The target was a DUF2147 domain-containing protein from Aquimarina.

Target sequence: MKNILLIISLFVYSVATAQKSTDNFEGNWKMEEGFIVHIDKEEKIFRGTIVKKNKVILENIAFENNQWTATLIKPKDGKKVNCTLLLEGQKLKVIVKKGFVSKTLTWSKQL

Starting nanobody, numbered sequentially rather than by an antibody scheme: DVQLQASGGGSVQAGGSLRLSCVASQNVSSFKTVGWYRQVPGSQRERVALISGTVIIYAGSVEGRFTISRDNAKNSIYLQMNNLKPEDSAVYYCRAKKSGEYWGQGTQVTVSS

The predicted pose of the binder on its target:
Amino acid sequence: MKNILLIISLFVYSVATAQKSTDNFEGNWKMEEGFIVHIDKEEKIFRGTIVKKNKVILENIAFENNQWTATLIKPKDGKKVNCTLLLEGQKLKVIVKKGFVSKTLTWSKQL
Amino acid sequence: DVQLQASGGGSVQAGGSLRLSCVASQNVSSFKTVGWYRQVPGSQRERVALISGTVIIYAGSVEGRFTISRDNAKNSIYLQMNNLKPEDSAVYYCRAKKSGEYWGQGTQVTVSS
């Protein structure tokens, strides 16, 4: 009957820090494959476009439940997958989860 | 505050050319991103062309026909529009961005068949 409060306190400390609604994804980002993605914020809405093909690759970018969620449109087959965006300095992490497996794409900030 | 003055619109026959100009109140090289957008009444504004750093992007419908450029000596952003089509008829707006986002007042382009 005792120590339930202690267990709850320890679990709170294990929760990762949520992303911020003020995160700014704007810029030119190099994919691992070498393509450039331009992310622009037009009237407070982010959208990502592959420069060379002028194709949308990131859409539905929204801040929900302390996370940046988005739709990634795979360049090779056009399939849409849900992802999370995480900004870490000069790196943009695009985190795709399918079931219990996750894959992280890392895009590097360009000039 | 930054002011953008757009000009060069007008009426032209299909297949014709126009050159849009946008003069900035600040040095145009100070903006990371510059672009041209267009809007037909009742529709959302559409990106036509953009320069950001070394990156240049065109809408698919204008690629090969339109050319965006900037001229630091004239403090201006241009859109050269060749082989114009009736569907290119719209109000064209220049845009410039650094920390803030700035828009020109628009210039009407009308292409008749």

Every structure described here, and every gain, loss or tie in binding, was computed rather than measured.

## Candidate 1: L50F/R95L

Predicted binding after L50F/R95L was far worse than that of the running best, at this point the starting design. In the binder's CDR2, L50 had packed against target H38. In CDR3, R95 had formed a salt bridge with target D40 and a hydrogen bond to the backbone of K41. The candidate could not be placed reliably on the target. Leucine can make neither of arginine's polar interactions, and phenylalanine may have crowded H38, but the two effects could not be separated.

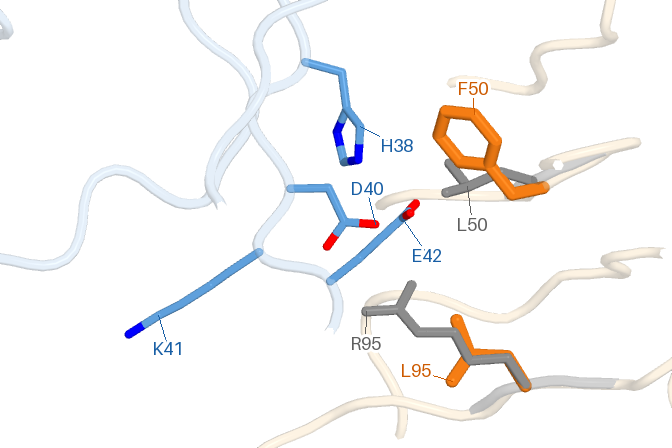
L50F/R95L is laid onto the earlier pose near target H38, D40, K41 and E42, with old side chains gray, new ones orange and target residues blue. Throughout, dashed lines are the polar contacts of just the one model drawn; a bond that most other predictions lack is treated as absent in the text.

## Candidate 2: T54S/I56R

The next pair, T54S/I56R, tended to leave modelled binding alone. These CDR2 residues had only grazed the target, T54 at L111 and I56 at V51. S54 made no lasting contact, and R56 still just brushed V51. Both positions seemed too peripheral for the changes to matter, and the running best stood.

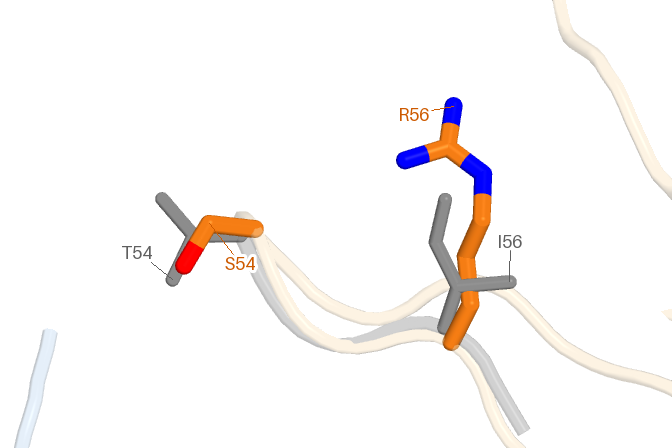
The binder's T54S/I56R edits are shown, with no target residue near enough to draw.

## Candidate 3: S52D/Y58R

In the presence of S52D/Y58R, predicted binding appeared essentially unaffected. Both CDR2 positions kept their backbone hydrogen bonds, 52 to target N28 and 58 to target N54, as can happen when only side chains change. D52 also packed against and hydrogen-bonded to target H38, yet the pair brought no net gain and was not kept.

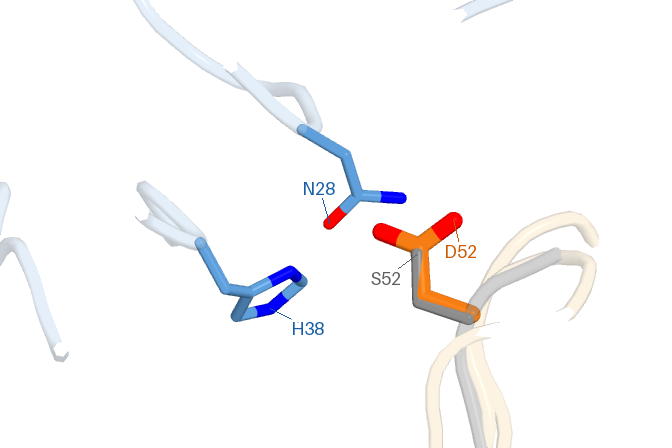
S52D is shown with target N28 and H38.

## Candidate 4: S52M

Computed binding after S52M fell far below that of the running best. Serine had made a backbone hydrogen bond to target N28, whereas methionine left the binder without a dependable pose. Since the short aspartate had been tolerated, the likely difficulty was fitting a long side chain beside N28 and H38.

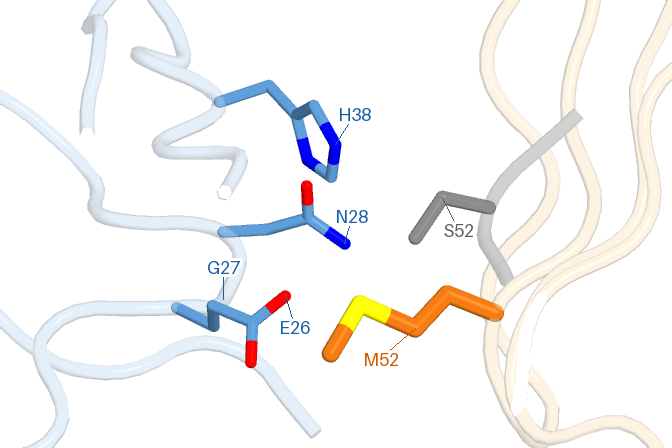
S52M is shown with target E26, G27, N28 and H38.

## Candidate 5: V55K/I57Y

The edits V55K/I57Y sharply worsened predicted binding. In CDR2, V55 had packed against target N28 and V51, and I57 against H38, V51 and N54. No convincing complex emerged afterward. A charge at 55 or a bulky ring at 57 could have disrupted this nonpolar packing, though neither was tested alone.

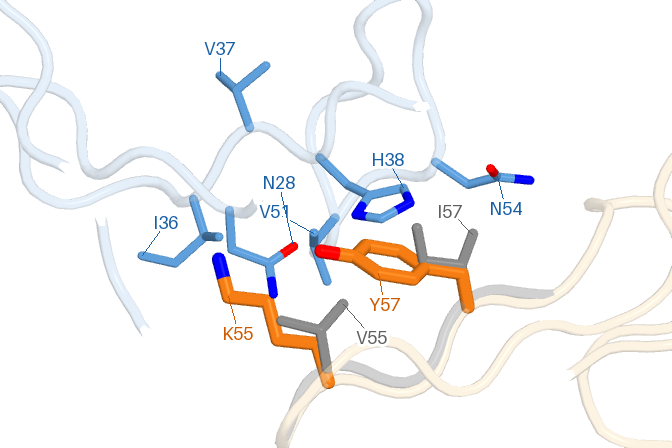
V55K/I57Y is laid onto the earlier pose near target N28, I36, H38, V51 and N54.

## Candidate 6: E101T

With E101T, modelled binding appeared diminished. E101, in CDR3, had made only glancing contact with target K41, E42 and E43, yet the threonine variant had no well-defined pose. Such light contacts did not explain the loss.

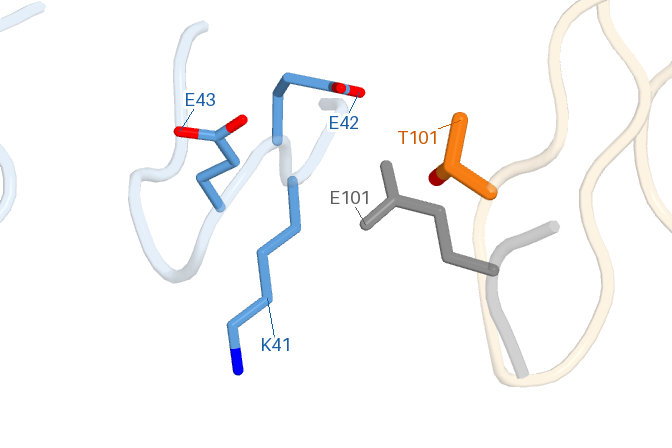
E101T is shown with target K41, E42 and E43.

## Candidate 7: Y58Q

Predicted binding after Y58Q was on par with that of the running best. Glutamine preserved the backbone hydrogen bond to target N54, as arginine had. The target seemed to engage the main chain here, with little need for the tyrosine ring. The starting design remained in place.

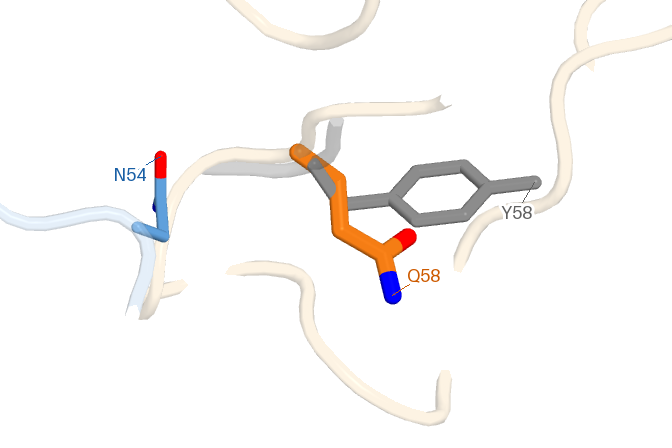
Y58Q is shown with target N54.

## Candidate 8: S52R

The edit S52R greatly weakened computed binding. In place of serine's backbone bond to target N28, there was no trustworthy arrangement of the two chains. Arginine and methionine differ in charge but are both long, which strengthened the inference that space at binder position 52 was limited.

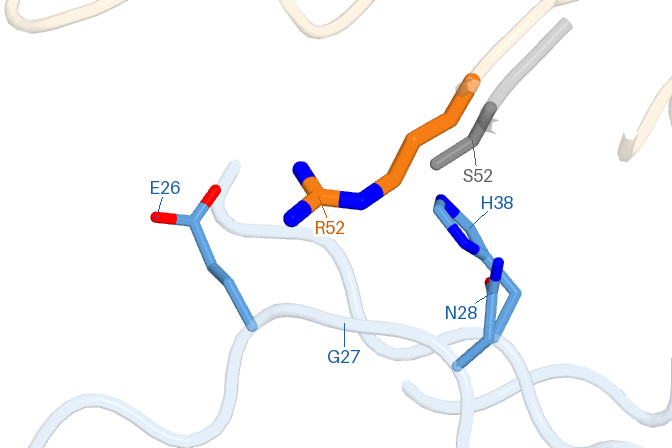
S52R is shown with target E26, G27, N28 and H38.

## Candidate 9: L50P

In the presence of L50P, predicted binding appeared greatly diminished. Leucine had rested against target H38, while the proline variant found no settled position. Proline has less reach and lacks a backbone NH, so it may have both removed that packing and distorted the start of CDR2.

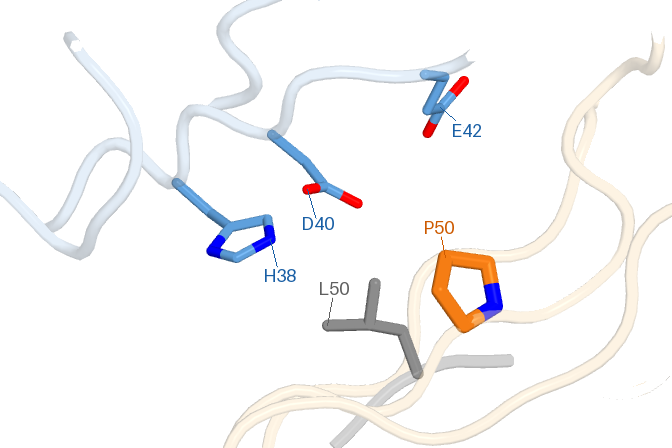
L50P is shown with target H38, D40 and E42.

## Candidate 10: T33S/V55Y

Modelled binding after T33S/V55Y was better than that of the running best. Position 33, in CDR1, had no persistent target contact before or after. Y55 retained valine's packing against target N28 and V51 and extended it to I36 and Q110. The broad ring, covering more of this partly hydrophobic surface, was the likelier source of the gain, although it was not isolated. This candidate became the running best.

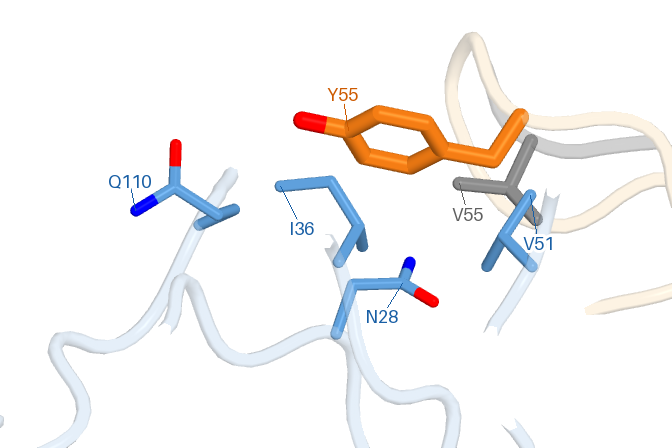
V55Y is shown with target N28, I36, V51 and Q110.

## Candidate 11: G53L/I57T

The CDR2 pair G53L/I57T worsened predicted binding considerably. G53 had lain just within reach of target N28, and I57 had packed against H38, V51 and N54. The model could no longer position the binder with confidence. Replacing glycine may have strained the loop, and threonine offers less nonpolar surface than isoleucine, so either edit could have contributed.

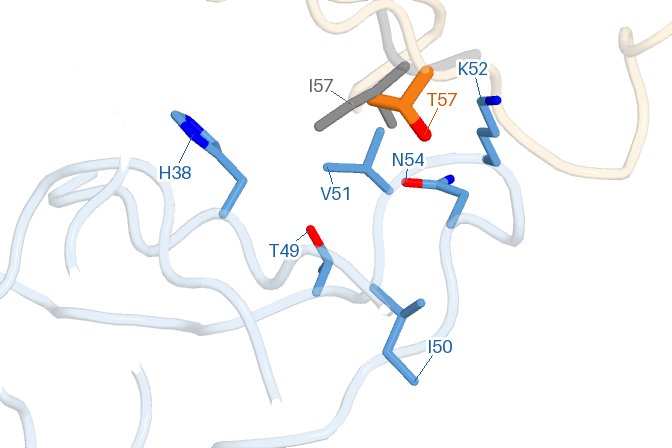
I57T is shown with target H38, T49, V51 and N54.

## Candidate 12: K97N

With K97N, computed binding appeared enhanced. K97, in CDR3, had formed salt bridges with target E26 and D40 and a hydrogen bond to the K41 backbone. N97 instead hydrogen-bonded to E26 and D40, and other binder residues gained partners: K32 formed a salt bridge with E26, S33 a hydrogen bond with D40, and framework R47 a salt bridge with E42. The shorter side chain may have let the binder settle more closely against this acidic patch. K97N was carried forward.

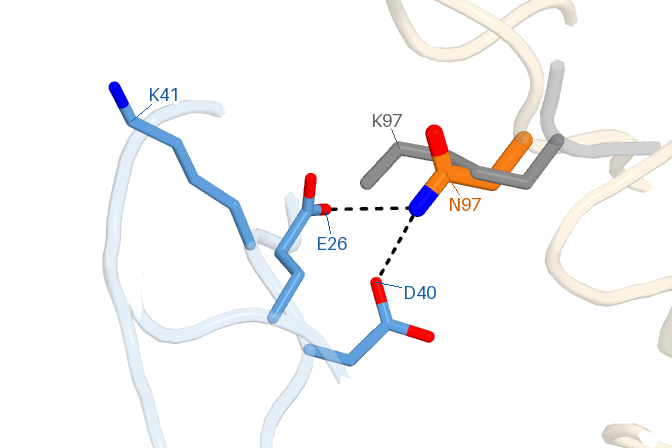
K97N is shown with target E26, D40 and K41.

## Candidate 13: Y58I/G100R

Predicted binding after Y58I/G100R surpassed that of the running best. I58 kept the backbone hydrogen bond to target N54, and CDR3 position 100 made no steady contact as either glycine or arginine. Elsewhere, binder I57 gained packing against target T49, and framework W103 against E43. The benefit thus seemed indirect and could not be assigned to one edit. Both were retained.

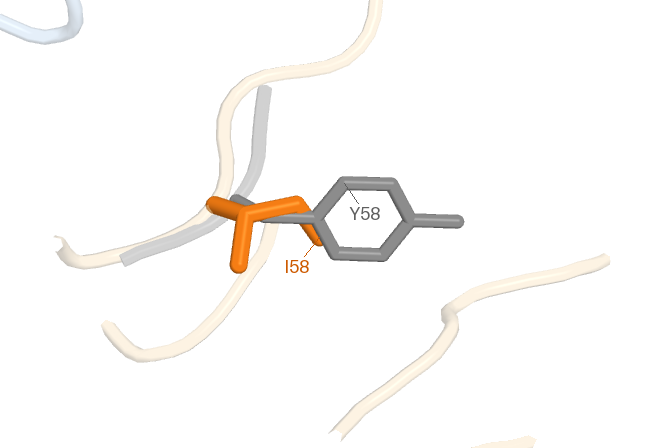
Y58I is shown without any target residue close enough to draw.

## Candidate 14: S33E/I56R

The combination S33E/I56R severely weakened modelled binding. Binder S33 had hydrogen-bonded to target D40, and I56 had skimmed V51; the candidate yielded no reliable pose. Because I56R had been tolerated in candidate 2, albeit in a different background, suspicion fell on S33E, which would put a larger, negative side chain beside the negative D40.

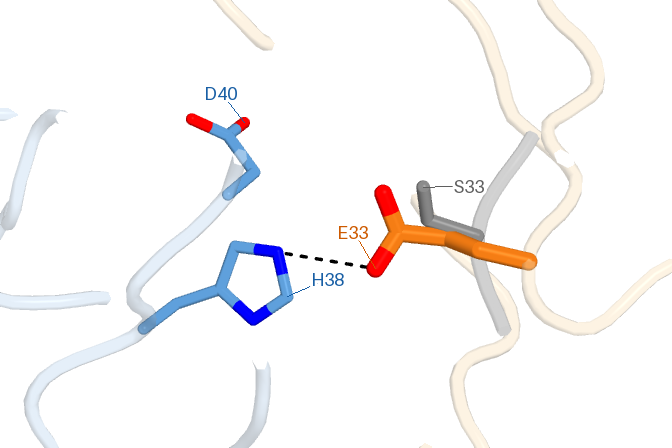
S33E is shown with target H38 and D40.

## Candidate 15: K32F

In the presence of K32F, predicted binding appeared stronger. This CDR1 edit gave up the salt bridge to target E26 for packing against E26, G27, H38 and D40. Exposed salt bridges often contribute little, and a flat ring lying over the glycine and its neighbors plausibly offered more. This became the running best.

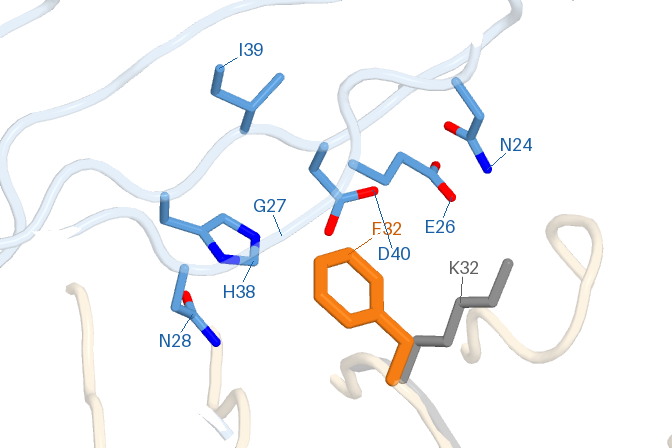
K32F is shown with target E26, G27, H38 and D40.

## Candidate 16: F32L/I57T

Computed binding after F32L/I57T was worse than that of the running best. Of phenylalanine's partners, L32 kept only target E26. T57 kept N54 but lost H38, T49 and V51, and binder W103 no longer packed against E43. Both smaller side chains covered less surface, which probably explained the decline, and neither was kept.

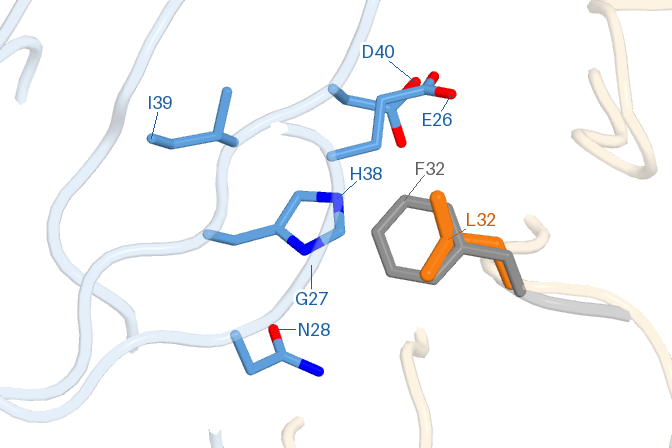
F32L is shown with target E26, G27, H38 and D40.

## What the predictions favored

The best design overall was candidate 15, carrying K32F/T33S/V55Y/Y58I/K97N/G100R. It had a confidently modelled interface and was predicted to bind far better than the starting design.

Final sequence: DVQLQASGGGSVQAGGSLRLSCVASQNVSSFFSVGWYRQVPGSQRERVALISGTYIIIAGSVEGRFTISRDNAKNSIYLQMNNLKPEDSAVYYCRANKSREYWGQGTQVTVSS

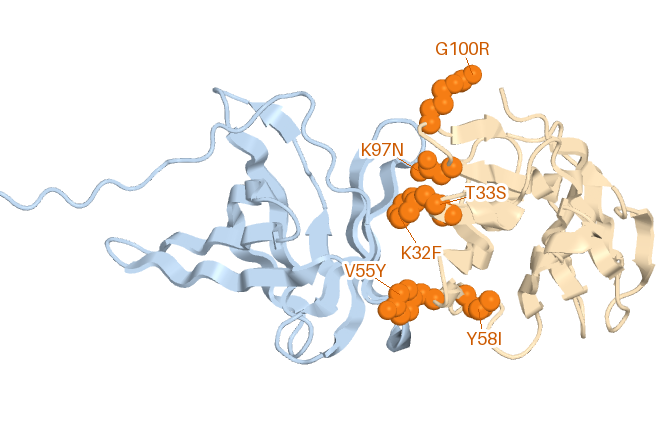
The final complex is shown with the target pale blue, the binder pale orange and side chains that differ from the start as orange spheres.

The predictions favored broad packing around target H38 and V51, supplied by aromatic rings at binder positions 32 and 55 and branched hydrophobic residues at 50 and 57. Along the target's acidic E26, D40 and E42, they favored hydrogen bonds from the binder's small S33 and N97 and framework Y37, together with salt bridges from its R95 and R47. Binder position 52 suited a short polar side chain, while 58 bonded through its backbone and accepted varied ones.

The clearest changes to avoid were long side chains at binder position 52, proline at 50 and threonine at 101. Paired edits also argued, less directly, against an acid at 33, lysine at 55, smaller residues at 32 and 57, and the loss of G53 or R95.